User: The target is a KTSC domain-containing protein from Pseudomonadota.

Its sequence: MRAHRFPQSSMIARIGYDEETGILSISFHDTGKYLYYDVPVALFEEFCRAPSAGTFFNARIKDDFRCRRDPERRRFGPNA

The starting antibody Fv, with heavy (HC) and light (LC) chains each numbered sequentially: VH: QITLKESGPTLVKPTQTLTLTCTFSGFPLDTGIIKISWIRQPPGKALEWLASIWAGDSKNYNPSLKSRLTVTKDTSKNQVVLTMTNMDPVDTATYYCARSGKMGFDYWGQGTLVTVSS VL: DIQMTQSPSSLSTSVGDRVTITCRASQDIDYFLAWYQQKPGKAPKLLIYDADKLQSGVASRFSGSGSGTDFTFTISSLQPEDVATYFCQQDYKLPFTFGQGTKLEIK

Every structure and binding outcome here is computed rather than measured. What does LC K93A do?

Reply: Predicted affinity increases, and this variant becomes the incumbent, the design the next step is compared with. In CDR-L3, alanine rests against target T21 just as lysine does. The contact apparently has no need for a long, charged side chain.

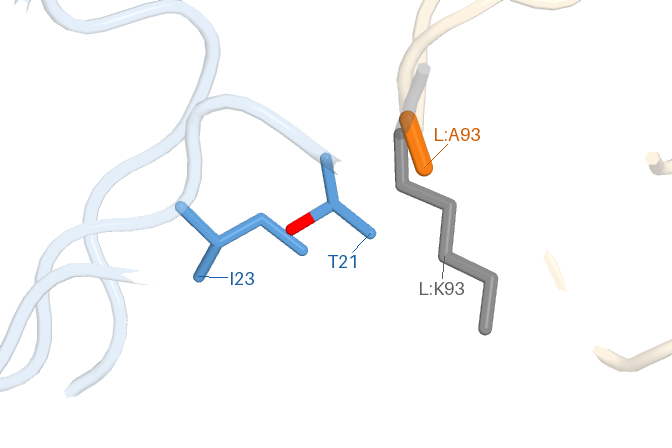
LC K93A beside target T21 and I23, with the old side chain gray, the new one orange and target residues blue. In every panel, a dashed line is a polar contact in that particular model; the text follows the consensus of the predictions, so the two can differ.

User: What about HC S58R with LC D30H?

Reply: Predicted affinity decreases sharply. In the incumbent, HC S58 lies against target P40 and hydrogen-bonds to the backbone of A42, while LC D30 forms a salt bridge with target R68. The variant cannot be placed reliably on the target, so its contacts are unknown. Crowding by the arginine or loss of the acid could each be responsible.

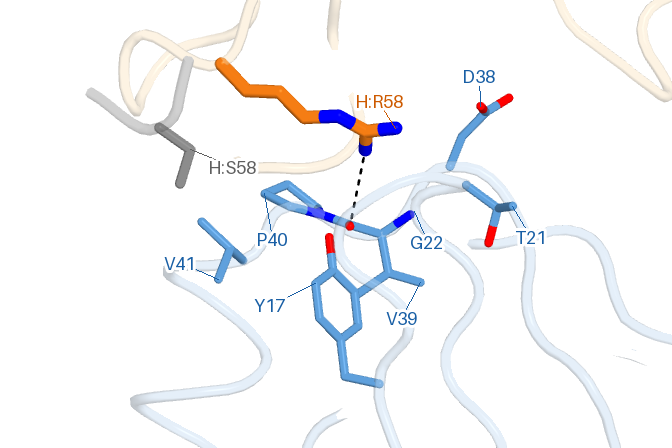
HC S58R with target Y17, T21, G22 and D38 through V41.

User: How do LC L94W and LC F96L fare together?

Reply: They bring a large decrease in predicted affinity. LC L94 touches target T21 and shares a backbone hydrogen bond with it, and LC F96 sits against target D38. No dependable arrangement emerges for the variant. Moving bulk from one position to the other may spoil the fit of CDR-L3, so both original residues stay.

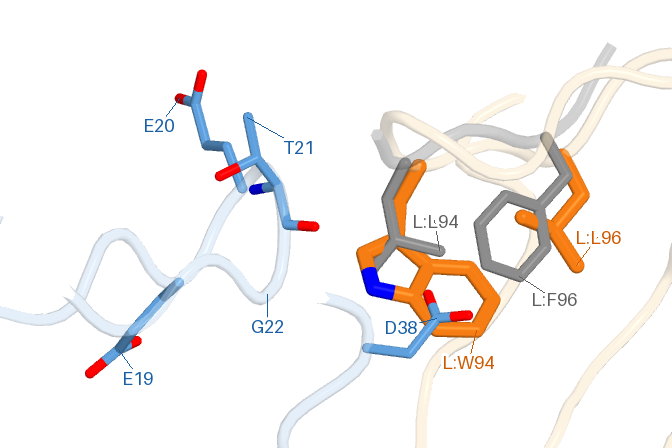
LC L94W and F96L with target E19 through G22 and D38.

User: What happens with HC M103Y?

Reply: Predicted affinity increases, and the substitution is kept. The methionine in CDR-H3 has no consistent partner, whereas tyrosine lies against target R66. Aromatic rings pair well with arginine's flat, charged end, which may explain the gain. Neighboring HC K102 also picks up target F65, although LC D91 loses its backbone hydrogen bond to target R66.

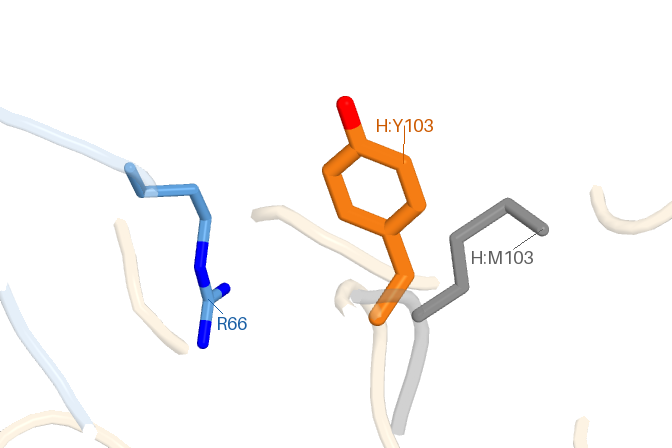
HC M103Y beside target R66.

User: And LC D50R combined with LC L94V?

Reply: This step decreases predicted affinity, and the incumbent stands. LC D50, in CDR-L2, forms a salt bridge with target R66, but arginine there finds no lasting contact. Valine preserves leucine's contacts with target T21, and LC D91 engages target R66 more closely. The charge reversal looks the likelier cause, though the pair does not isolate it.

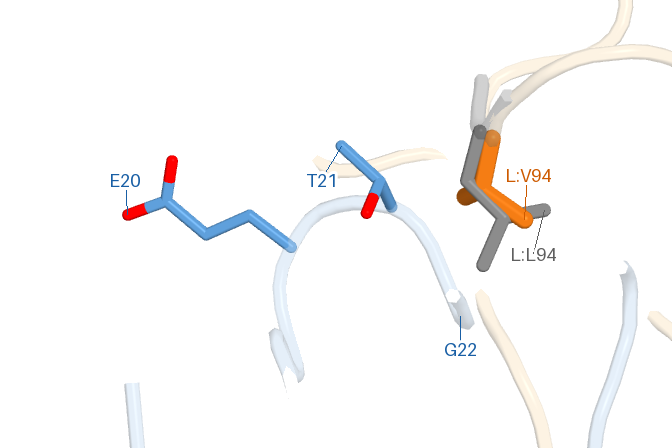
LC L94V near target E20, T21 and G22.

User: What comes of HC Y103Q plus LC A93S?

Reply: Predicted affinity decreases steeply, so neither is retained. Serine still touches target T21, but glutamine gives up the tyrosine's contact with target R66. HC K102 also loses its contact with target F65 and its backbone hydrogen bond to R66, and LC F96 parts from target D38. The ring may help seat CDR-H3, although serine could share the blame.

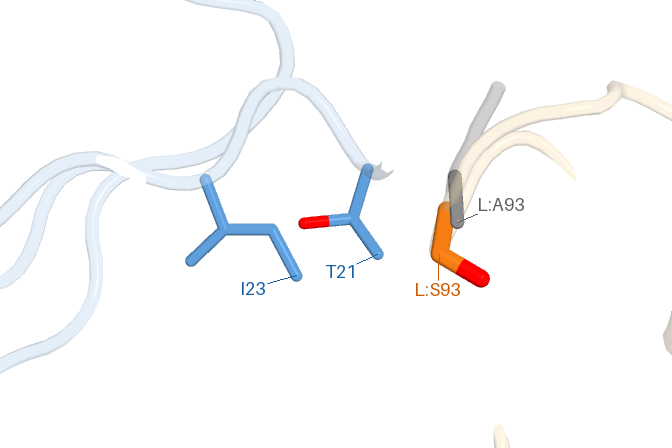
LC A93S near target T21 and I23.

User: What is the effect of LC D50E?

Reply: Predicted affinity is essentially unchanged, and aspartate stays. The longer glutamate leans on target R66 without forming the salt bridge, while LC D91 regains its backbone hydrogen bond to that arginine. These changes plausibly offset each other.

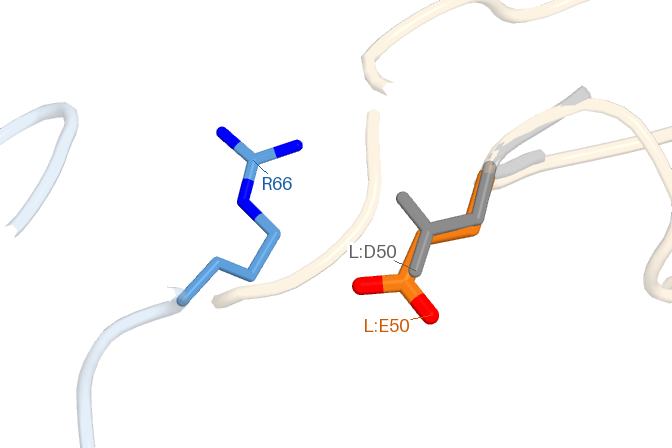
LC D50E beside target R66.

User: How does HC W54Q compare?

Reply: It greatly decreases predicted affinity and is dropped. The tryptophan in CDR-H2 covers target D38 and P40, and with glutamine the complex has no trustworthy pose. Proline rings stack well on aromatic faces, so the smaller, polar side chain probably removes an important packing surface.

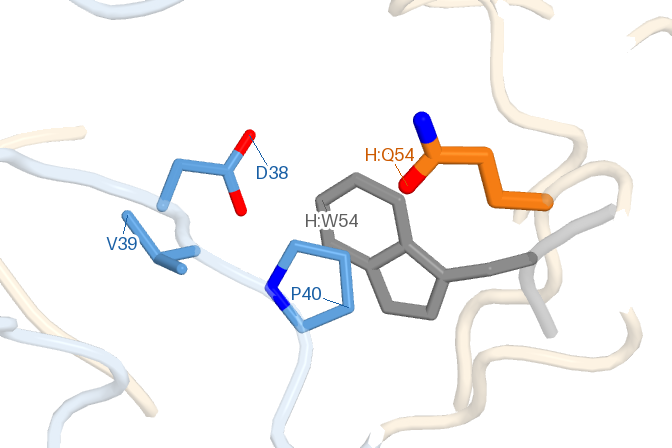
HC W54Q with target D38, V39 and P40.

User: What do HC G56N and HC S58G do together?

Reply: The result is a large decrease in predicted affinity, leaving the incumbent in place. HC G56 has no regular contact, and asparagine only grazes target P40, L43 and R60. Glycine at HC 58 merely brushes target P40 and lacks the hydroxyl that bonds to the A42 backbone. HC K102 also stops packing against target R66. The pair seems to trade a specific interaction for glancing ones.

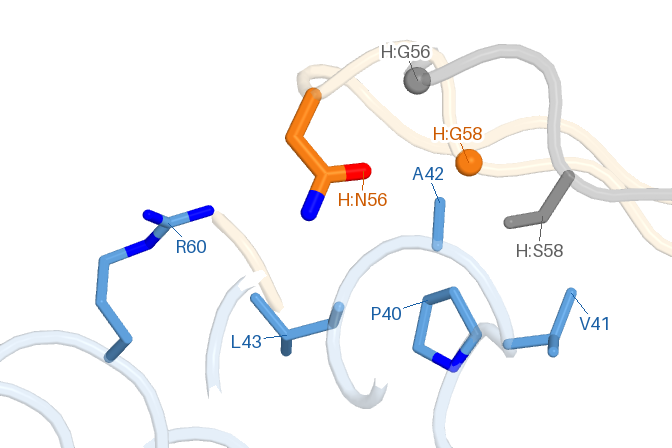
HC G56N and S58G with target P40 through L43 and R60.

User: And HC G56I?

Reply: Predicted affinity increases, and isoleucine joins the incumbent. It reaches target P40, A42 and L43, a nonpolar patch well suited to a branched hydrocarbon where glycine offers nothing. HC S58 also gains a hydrogen bond to the backbone of target V41. Burying this patch is the likely benefit.

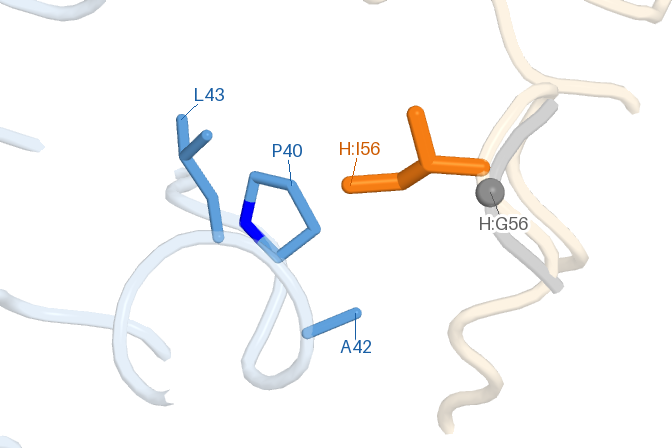
HC G56I beside target P40, A42 and L43.

User: What follows from LC Y31D with LC F32I?

Reply: Together they increase predicted affinity, and both carry forward. In CDR-L1, aspartate replaces tyrosine's packing against target R68 with a salt bridge. Isoleucine keeps phenylalanine's contacts with target Y37 and R66 and adds R68.

Nearby, LC D50 now bridges to target R68 as well, while LC D30 ceases to. LC D50 and D91 pack against target R66, and HC K102 gives up that packing. The acids appear to fit better around the arginines, but neither substitution can take sole credit.

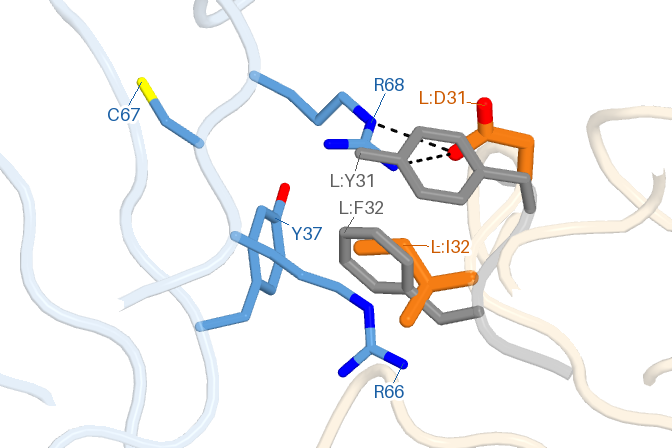
LC Y31D and F32I with target Y37, R66, C67 and R68.

User: How about LC D50P and LC D91P?

Reply: Predicted affinity decreases sharply, so both aspartates remain. LC P50 still touches target R66 and LC P91 only skims target D38, with the salt bridges of both positions gone. LC D31 switches from target R68 to R66, and LC D28 takes up R68. HC K102 loses target F65 and its backbone bond to R66. Lost charge is a plausible cause, and proline may also distort the loops.

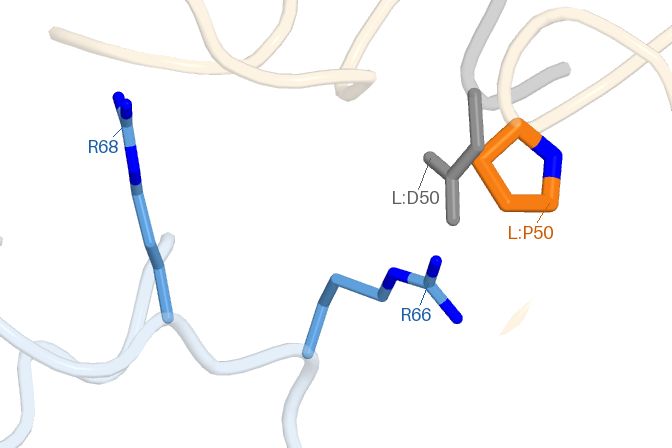
LC D50P near target R66 and R68.

User: What does LC A93Y give?

Reply: A decrease in predicted affinity, so alanine stays. Tyrosine keeps the contact with target T21 and extends to I23, but LC Y92 loses its own hold on I23, and LC D50 no longer packs against target R66. Since alanine outperforms both lysine and tyrosine, this position seems to favor a small residue that leaves its neighbors room.

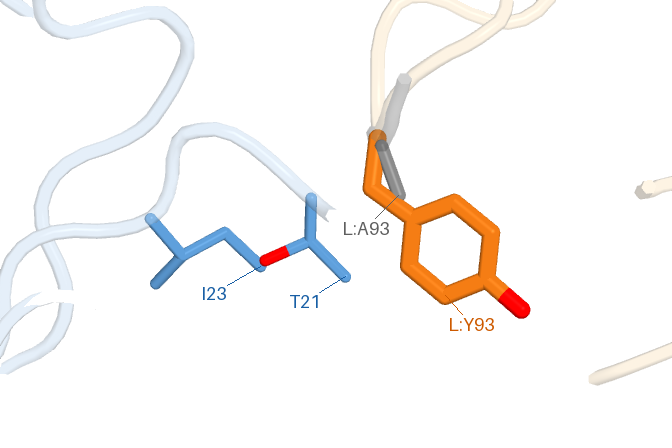
LC A93Y beside target T21 and I23.

User: What happens when HC I56R accompanies LC I32W?

Reply: There is a steep decrease in predicted affinity, and the pair is discarded. Arginine leaves the nonpolar patch and lies against target R60, putting like charges together. Tryptophan retains isoleucine's partners and adds target C67, and LC D30 recovers its bridge to target R68. However, HC I33 and K102 both lose target F65, and HC S58 loses its bond to target V41. Repulsion, added bulk or both may shift the heavy chain.

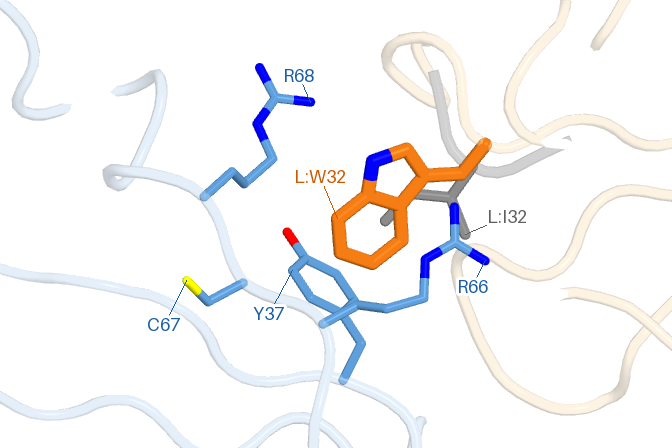
LC I32W with target Y37, R66, C67 and R68.

User: How does HC S58F fare?

Reply: Predicted affinity decreases greatly, and serine is retained. Phenylalanine touches target P40, A42 and L43 but cannot make serine's hydrogen bonds to the V41 and A42 backbone. HC I56 loses target P40 and A42, and HC I33 loses target F65. The ring appears to compete for a surface that isoleucine already covers.

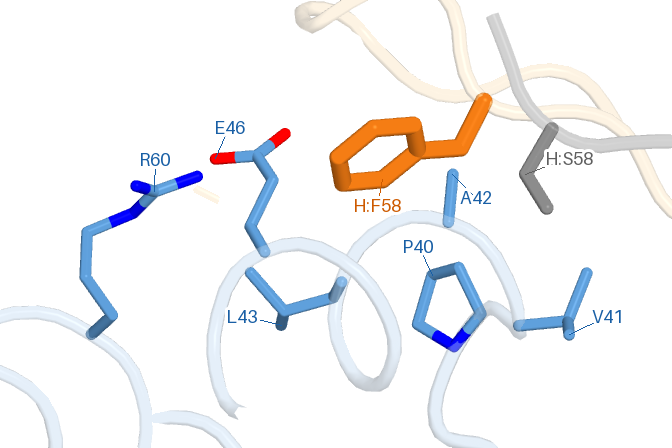
HC S58F with target P40 through L43, E46 and R60.

User: And LC D31F?

Reply: This substitution strongly decreases predicted affinity and is not kept. Phenylalanine rests against target R66 and R68 in place of aspartate's salt bridge to R68. LC I32 and D50 both lose target R68, and LC D50 stops packing against R66. LC D30 regains its bridge to target R68, apparently without compensating. This suggests that the acid at LC 31 matters in its own right.

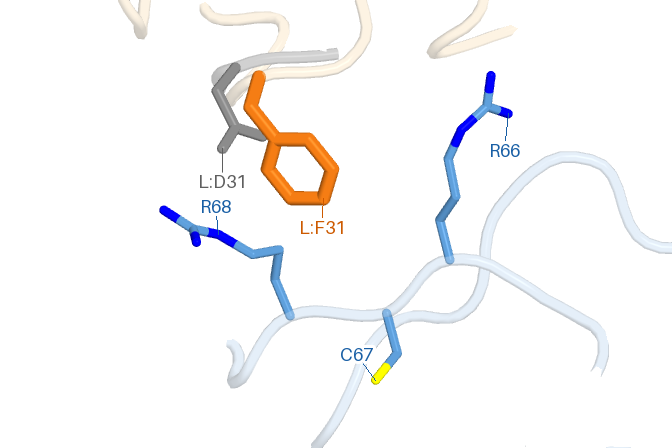
LC D31F near target R66, C67 and R68.

User: Which design comes out best overall?

Reply: The incumbent carrying HC G56I and M103Y with LC Y31D, F32I and K93A. Its predicted affinity is far above that of the start, and its interface is modelled with confidence.

Its sequence: VH: QITLKESGPTLVKPTQTLTLTCTFSGFPLDTGIIKISWIRQPPGKALEWLASIWAIDSKNYNPSLKSRLTVTKDTSKNQVVLTMTNMDPVDTATYYCARSGKYGFDYWGQGTLVTVSS VL: DIQMTQSPSSLSTSVGDRVTITCRASQDIDDILAWYQQKPGKAPKLLIYDADKLQSGVASRFSGSGSGTDFTFTISSLQPEDVATYFCQQDYALPFTFGQGTKLEIK

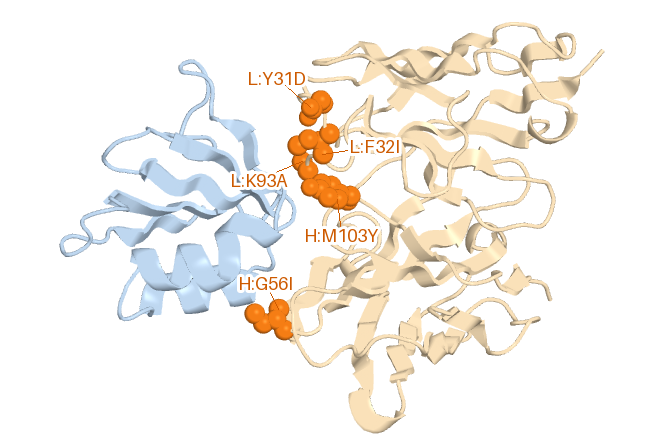
The whole final complex, with the target pale blue, the binder pale orange and side chains that differ from the start as orange spheres.

User: What does this target want from a binder?

Reply: Around target P40, A42 and L43, the predictions favor a broad aromatic at HC 54, a branched hydrophobe at HC 56 and a small hydrogen-bonding serine at HC 58. Around target R66 and R68, they favor acids at LC 31, 50 and 91, alongside tyrosine at HC 103 and isoleucine at LC 32. The evidence for LC 32 and 91 comes only from paired substitutions.

Near target T21, they favor a small residue at LC 93 beside the backbone hydrogen bond of LC L94. The best design also keeps HC K35 and LC F96 at target D38, HC I33 and K102 at target D64 and F65, and LC Y92 at target I23 and Y37.

The predictions argue against removing the rings at HC 54 and 103, stripping away the acids, or adding bulk at HC 58 or LC 93. Paired steps also caution against positive charge facing target R60 or R66. A new contact can be a poor trade when it displaces a well-placed neighbor.